Target, flagellar FliJ protein: MAYLLSGDPHLERYFQAYRSTAEALAEAKSRRVRFEEARKIKKARLMARAEAELQLGAVQKQERYAYSHAEYQELVDFLEQAVKEETRLYWELECLRAEFEAWRSLQASQRYEKQAYGVPPTGDSSPSPAPSTTKRAKADLLL

Starting antibody Fv, with each chain numbered sequentially: VH: QVQLQHSGGGLEQPGGSLRISCAASGFSFKNYDTSWVRQAPGKGLQWVSTIESIYGVTHYADSVRGRFTVSRDTSKNMVYLQMNSLRVEDTALYYCVKSLGGDWFWGQGTLVTVSS VL: DIQMTQSPATLSVSPGETVTLSCRASQSILIFLAWYRHKAGQAPMILVSGAMNRASGAPARFSGSGYGTEFTLTITSLQSEDFAVYYCLQYDDAEYTFGQGTKVEVK

In silico complex, binder last:
Amino acid sequence: MAYLLSGDPHLERYFQAYRSTAEALAEAKSRRVRFEEARKIKKARLMARAEAELQLGAVQKQERYAYSHAEYQELVDFLEQAVKEETRLYWELECLRAEFEAWRSLQASQRYEKQAYGVPPTGDSSPSPAPSTTKRAKADLLL
Amino acid sequence: QVQLQHSGGGLEQPGGSLRISCAASGFSFKNYDTSWVRQAPGKGLQWVSTIESIYGVTHYADSVRGRFTVSRDTSKNMVYLQMNSLRVEDTALYYCVKSLGGDWFWGQGTLVTVSS
Amino acid sequence: DIQMTQSPATLSVSPGETVTLSCRASQSILIFLAWYRHKAGQAPMILVSGAMNRASGAPARFSGSGYGTEFTLTITSLQSEDFAVYYCLQYDDAEYTFGQGTKVEVK
Repeated sequence: MAYLLSGDPHLERYFQAYRSTAEALAEAKSRRVRFEEARKIKKARLMARAEAELQLGAVQKQERYAYSHAEYQELVDFLEQAVKEETRLYWELECLRAEFEAWRSLQASQRYEKQAYGVPPTGDSSPSPAPSTTKRAKADLLL
Repeated sequence: QVQLQHSGGGLEQPGGSLRISCAASGFSFKNYDTSWVRQAPGKGLQWVSTIESIYGVTHYADSVRGRFTVSRDTSKNMVYLQMNSLRVEDTALYYCVKSLGGDWFWGQGTLVTVSS
Repeated sequence: DIQMTQSPATLSVSPGETVTLSCRASQSILIFLAWYRHKAGQAPMILVSGAMNRASGAPARFSGSGYGTEFTLTITSLQSEDFAVYYCLQYDDAEYTFGQGTKVEVK
């Protein structure tokens, strides 16, 4: 990929930002998944503790202990923060994609201007932008 | 705002007893776990005991189990650590800690000295 | 009882350097790991909980990572107040345990 960025500082900034944001998004998703799984495991451990230490045989009483526990509440707070950060990065990446698509549209207009008015292109005579092969996953939308 | 006020520290002989206490303002002990953490001179931090907000469940480090008792009085918003059968190695600065998971708010501590 | 082992025991560094502290658990504690900075004469200060969640009052130069048994705290661009003792705390088991501490001192 690096050889595709020769000489154009605007494109280089785009690809650096895109790659950096994609990596950050992957990390944020990993964190969110870790907290989701940790929450499930902590609930199970707290229920086992309730049975062993509090002699609570009924599952409903064990769950009441687990859900009310301060450490469980902390995980709920961490999960909320992780979802917010993942969602922010997701939309930041979408904004970068939209900005790149706008730049491609500008390049197409510049090529049309050369054909219509004889203005030399700035060294990029790419054909019309191909239809996007990247499809937004409908099931991946966070709300 | 949130404050933890310690009292009851001092000097005792080995085999003696002492009660230290912690008063909360700005929050209720009903809603937060409370821990005791100590630091002996020149040593690191050591967890001593916890009383959970839910049901008042208590936990103790092995080094103090059977000798120390943590308790609370929610009407006075107080937590206590009753220390019996004191040993020289119990000499430390004792912190009362309000806890929510791993995020702990610490008092300034009270010194307990055990020496003959 | 879960043993927590910190390394190195002492770290001599200059202001402005980036350092990484390590903490190892004797069994998996998932993400239930906190980092504290403790300066003499003050109460310990929370830096990170949940292995990687920086506490709201902690400076942005602190970051945590890890899962299971291996955890790290990274401090970028050390400041004068960062020369202190650092503790990790496991809070997965009901009997919490601290590591023995890492002293970060000026070179």

All structures and binding outcomes described here were computed, not measured.

## Design 1

Heavy D33N with light I31R reduced predicted binding. Light Ile31 had rested against the target's hydrophobic Phe35, Ala38 and Leu75. Arginine kept only Phe35 of these and brought its positive charge beside target Arg34. That probably outweighed any relief from removing heavy Asp33's negative charge near target Glu71.

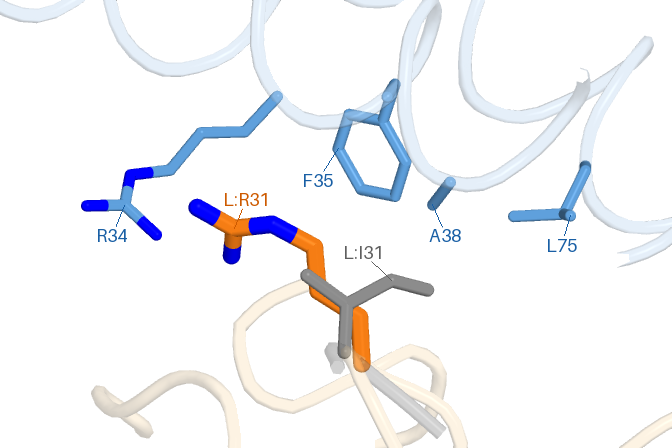
Light I31R, old side chain in gray and new in orange, with target Arg34, Phe35, Ala38 and Leu75 in blue. The close-ups each come from a single predicted structure, whose polar contacts are dashed; the text follows the consensus of the predictions, so the two can differ.

## Design 2

Predicted binding was essentially unchanged by heavy G101K and light A94G. The lysine lay along target Gln73 and Glu74 and formed a salt bridge with Asp77, while light Gly94 gave up alanine's packing against target Arg49. Gain and loss may have cancelled.

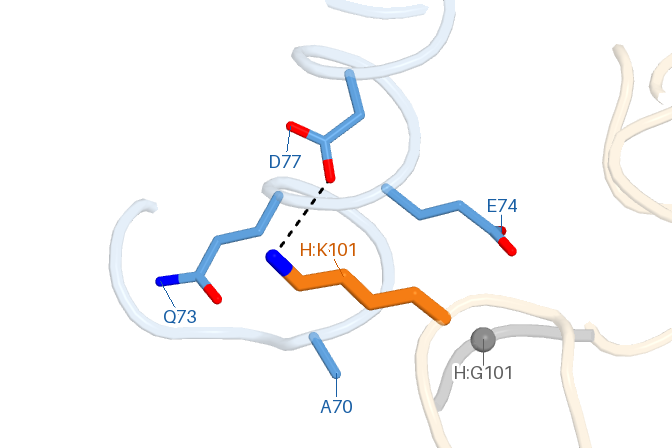
Heavy G101K near target Gln73, Glu74 and Asp77, with the old binder overlaid on the new pose.

## Design 3

Light I31Y and Y91V were disfavored by the calculation. Light Tyr31 touched target Phe35 but missed Ala38 and Leu75, suggesting that a ring fitted this patch less well than branched isoleucine. Light Val91 lost both the packing and the hydrogen bond that tyrosine had made with target Glu74.

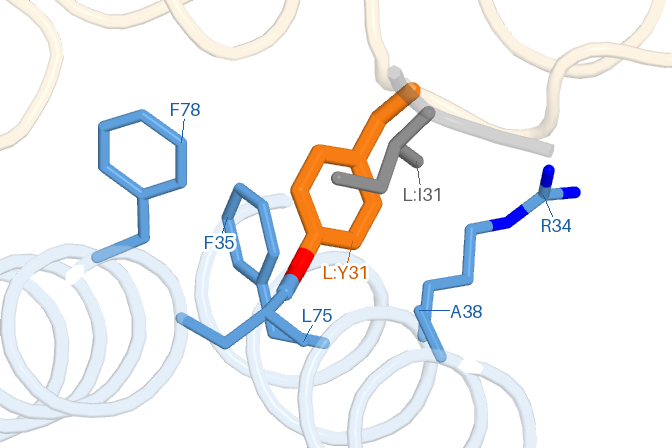
Light I31Y with target Phe35, Ala38 and Leu75.

## Design 4

With light N53R and Y91E, predicted affinity was much lower. Light Glu91 replaced a hydrogen bond to target Glu74 with a nearby negative charge, a likely source of repulsion. Light Arg53 stayed against target Phe78 but exchanged Phe35 for Gln81.

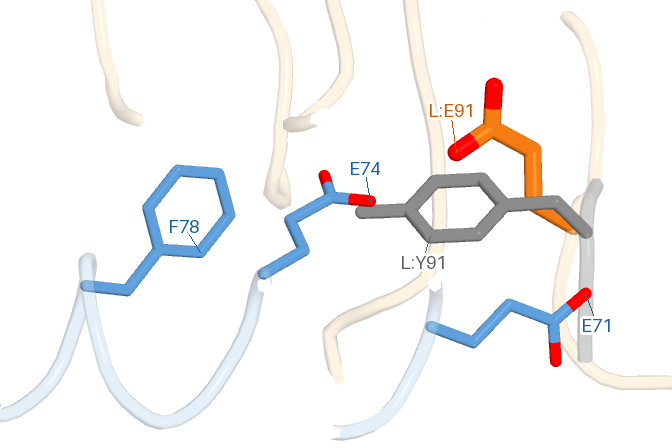
Light Y91E with target Glu71, Glu74 and Phe78.

## Design 5

Heavy V57L and light F32Y improved predicted binding. Light Tyr32 preserved the ring's packing against target Lys42 and Leu75, and added contact with Glu71, including a hydrogen bond to its backbone that phenylalanine's side chain could not make. The longer heavy Leu57 reached target Glu53 as well as Leu54. Either edit could have helped, and this design replaced the start as the running best.

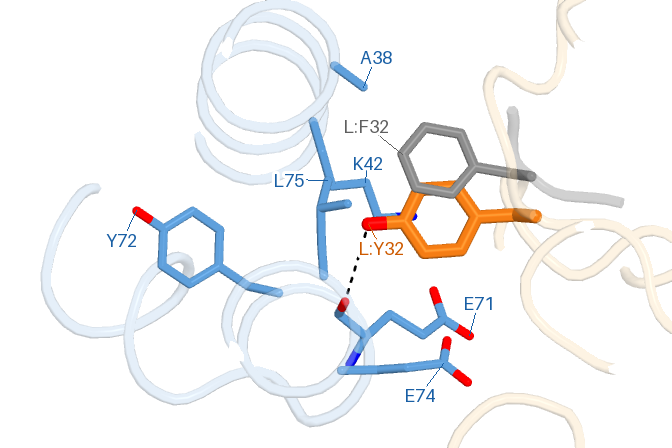
Light F32Y with target Lys42, Glu71 and Leu75.

## Design 6

Light Y32N and S49R left predicted binding about level with the running best. The short light Asn32 lost tyrosine's packing and hydrogen bond. Light Arg49, in the framework, may have compensated by pairing with target Glu74's charge and lying against Phe78. Neither edit was kept.

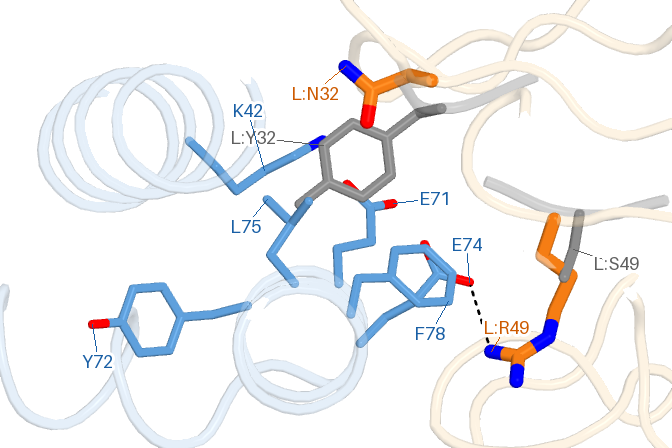
Light Y32N and S49R with target Lys42, Glu71, Glu74 and Phe78.

## Design 7

Heavy E52Y and H59Y, together with light Y91N, were strongly disfavored. Heavy Tyr52 hydrogen-bonded to target Glu71, and heavy Tyr59 to target Arg49 and Glu53. However, heavy Glu52's salt bridge to target Arg49 disappeared, as did light Tyr91's hydrogen bond to target Glu74 and some of light Leu30's packing. The new bonds apparently could not repay these losses.

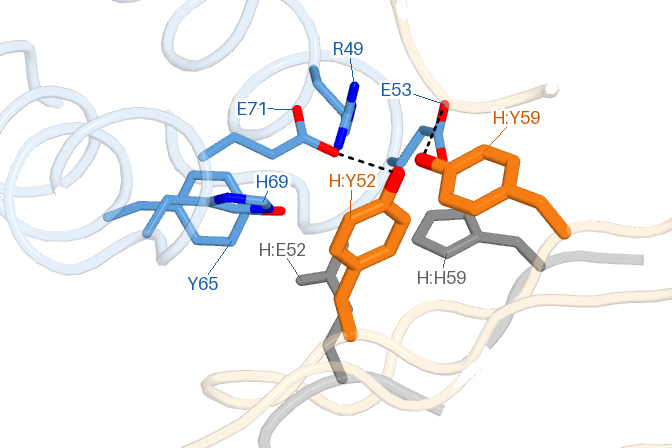
Heavy E52Y and H59Y with target Arg49, Glu53 and Glu71.

## Design 8

Heavy E52D and L100Y made little difference to predicted affinity. The shorter heavy Asp52 lost the salt bridge to target Arg49 and the hydrogen bond to Tyr65. Possibly offsetting this, heavy Tyr100 covered target Ala70, and heavy His59 hydrogen-bonded to target Glu53. The running best stood.

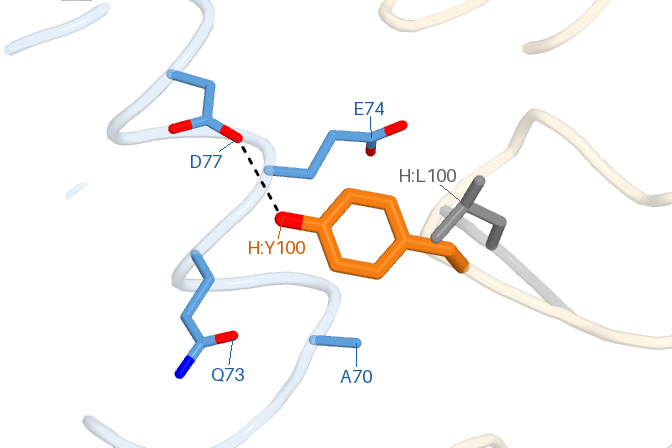
Heavy L100Y with target Ala70, Gln73 and Glu74.

## Design 9

After heavy H59D with light I29W and Y32Q, predicted binding was about the same. Light Gln32 kept the hydrogen bond to target Glu71's backbone and added others to Lys42 and Glu74, so an amide seemed able to stand in for tyrosine. Heavy Asp59 took over the salt bridge to target Arg49 from heavy Glu52, though close to the target's acidic Glu53. Light Trp29 found no lasting contact. None was carried forward.

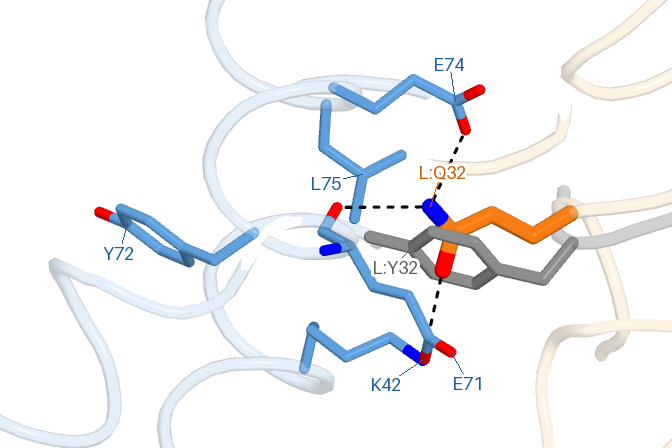
Light Y32Q with target Lys42, Glu71 and Glu74.

## Design 10

Heavy D33H and light D93S gave higher predicted affinity. Direct contacts did not explain it: heavy His33 only grazed target His69, Ala70 and Glu71, where aspartate had made no steady contact, and light position 93 remained at the fringe of target Arg49. Removing negative charge near target Glu71 may have helped. Both edits entered the running best.

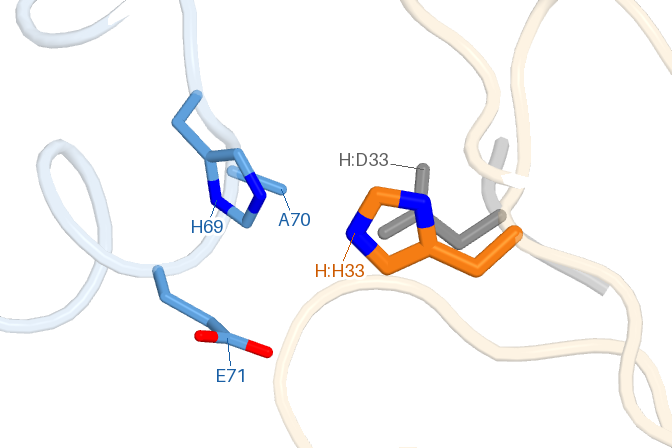
Heavy D33H with target His69, Ala70 and Glu71.

## Design 11

Heavy L100W and G101K with light N53K were favored by the calculation. The broad heavy Trp100 packed against target Ala70, which leucine had only brushed. Heavy Lys101, unlike glycine, stretched along target Ala70, Gln73 and Glu74 to form a salt bridge with Asp77. Light Lys53 largely lost contact with target Phe78. All three were kept. Heavy G101K had brought no net gain in design 2, so the credit belonged to the combination.

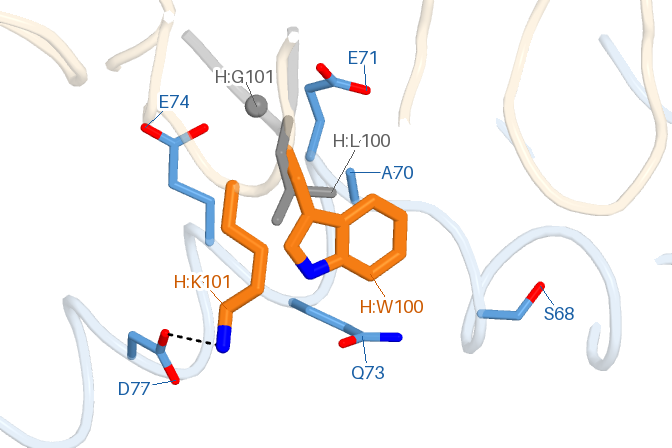
Heavy G101K and L100W with target Ala70, Gln73, Glu74 and Asp77.

## Design 12

Light K53Y and A94Q lowered predicted affinity. Light Tyr53 gained packing against target Phe35, Phe78 and Gln81, and light Gln94 traded alanine's packing for hydrogen bonds to target Arg49 and His69. Heavy Glu52 lost its bonds to those same two residues, suggesting that glutamine competed for partners already in use.

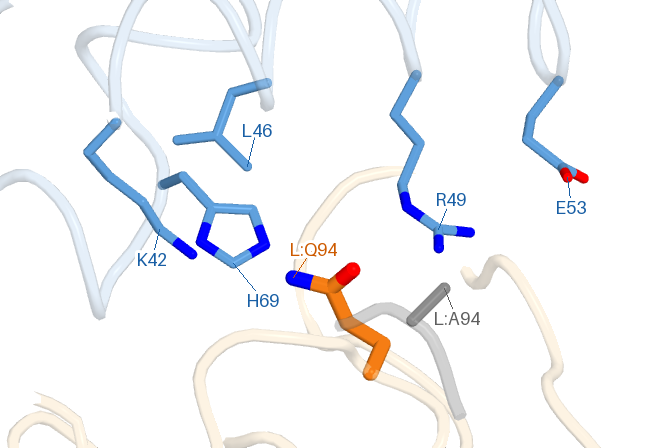
Light A94Q with target Arg49 and His69.

## Design 13

Heavy H33D with light Y32V sharply reduced predicted binding. In the running best, heavy His33 had packed against target Ala70 and hydrogen-bonded to Glu71; aspartate did neither. Light Val32 lost the ring's packing and the bond to target Glu71's backbone. Both chains thus loosened their hold on one residue, a plausible reason for the large drop.

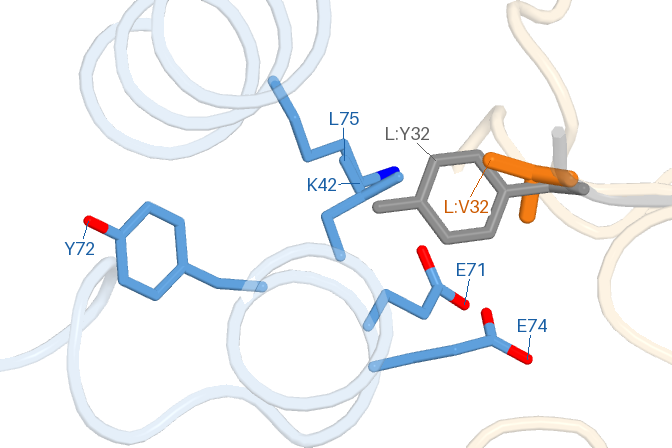
Light Y32V with target Lys42, Glu71 and Glu74.

## Design 14

For light L30I and G50W, predicted affinity was far lower. Light Ile30 retained target Lys42 and Arg45 but lost leucine's contacts with Ala38 and Ile41. Light Trp50, much larger than glycine, packed against target Glu74 and Phe78 and hydrogen-bonded to Glu74. Meanwhile, light Tyr91 and heavy His33 lost their hydrogen bonds, perhaps because the added bulk disturbed the fit.

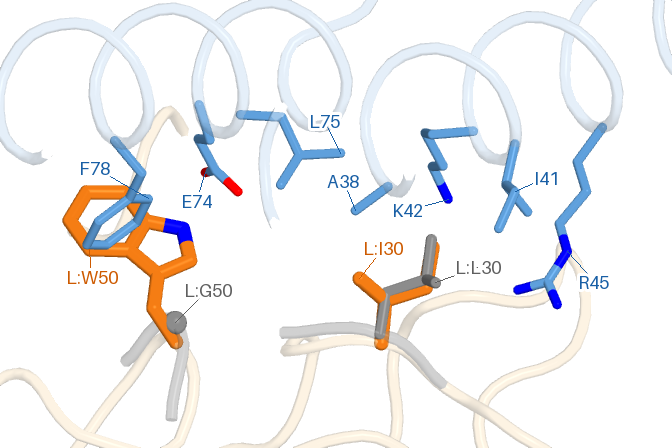
Light L30I and G50W with target Ala38, Ile41, Glu74 and Phe78.

## Design 15

Heavy I54E and H59L plus light I29E were heavily disfavored. Heavy Glu54 exchanged packing against target Ser68 for a salt bridge with Arg64. Heavy Leu59 could not make histidine's hydrogen bond to target Glu53, and light Glu29 hardly met the target. Hydrogen bonds from heavy His33 and light Ser28 also vanished, so the cost seemed spread across the interface.

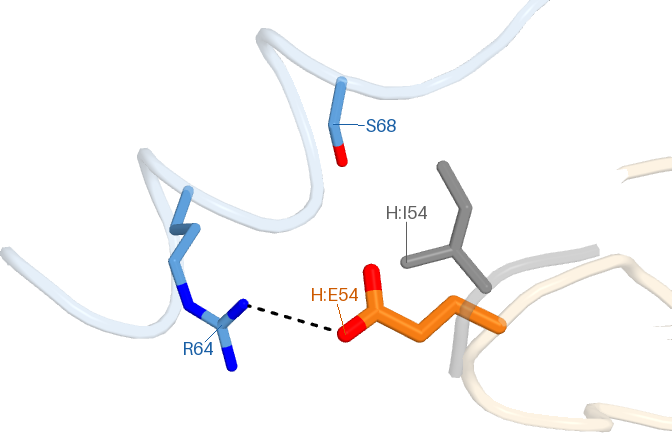
Heavy I54E with target Arg64 and Ser68.

## Design 16

Heavy L57G with light G50L and Y91T reduced predicted binding. Heavy Gly57 surrendered leucine's packing against target Arg49, Glu53 and Leu54, and light Thr91 lost tyrosine's hold on target Glu71 and Glu74. Light Leu50 added packing against target Glu74 and Phe78, and the heavy backbone gained hydrogen bonds to target Glu74, but these apparently fell short.

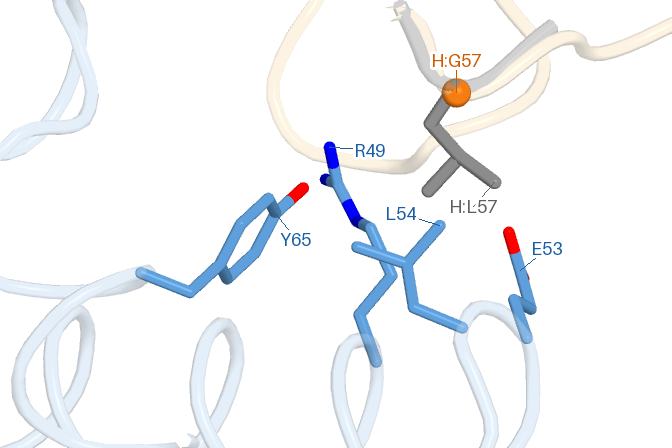
Heavy L57G with target Arg49, Glu53 and Leu54.

## Overall best

Design 11 finished best, with much higher predicted affinity than the start and a confidently modelled interface. It carried heavy D33H, V57L, L100W and G101K, and light F32Y, N53K and D93S.

Final sequence: VH: QVQLQHSGGGLEQPGGSLRISCAASGFSFKNYHTSWVRQAPGKGLQWVSTIESIYGLTHYADSVRGRFTVSRDTSKNMVYLQMNSLRVEDTALYYCVKSWKGDWFWGQGTLVTVSS VL: DIQMTQSPATLSVSPGETVTLSCRASQSILIYLAWYRHKAGQAPMILVSGAMKRASGAPARFSGSGYGTEFTLTITSLQSEDFAVYYCLQYDSAEYTFGQGTKVEVK

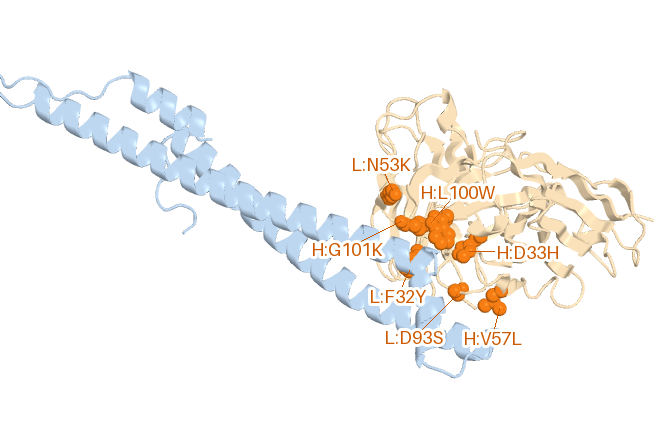
The final complex, target in pale blue and binder in pale orange, with side chains that differ from the start as orange spheres.

## What the predictions favored

Along the target's acidic stretch of Glu71, Glu74 and Asp77, the predictions favored hydrogen-bond donors and positive charge: light Tyr32 and Tyr91, and heavy His33 and Lys101. The target's basic Lys42, Arg45 and Arg49 suited acidic partners, supplied by light Asp92 and heavy Glu52. Hydrophobic packing completed the interface, with aliphatic light Leu30 and Ile31 around target Phe35, Ile41 and Leu75, heavy Leu57 on target Leu54, and aromatic heavy Trp100 on target Ala70.

Because edits always came in groups, preferences at single positions remained inferences. Every design replacing light Tyr91 or Ile31 was disfavored, whereas light position 32 tolerated amides alongside other edits. The calculations argued against placing like charges beside target Arg34 or Glu74, adding bulk at light Gly50, and making new hydrogen bonds at the expense of existing ones.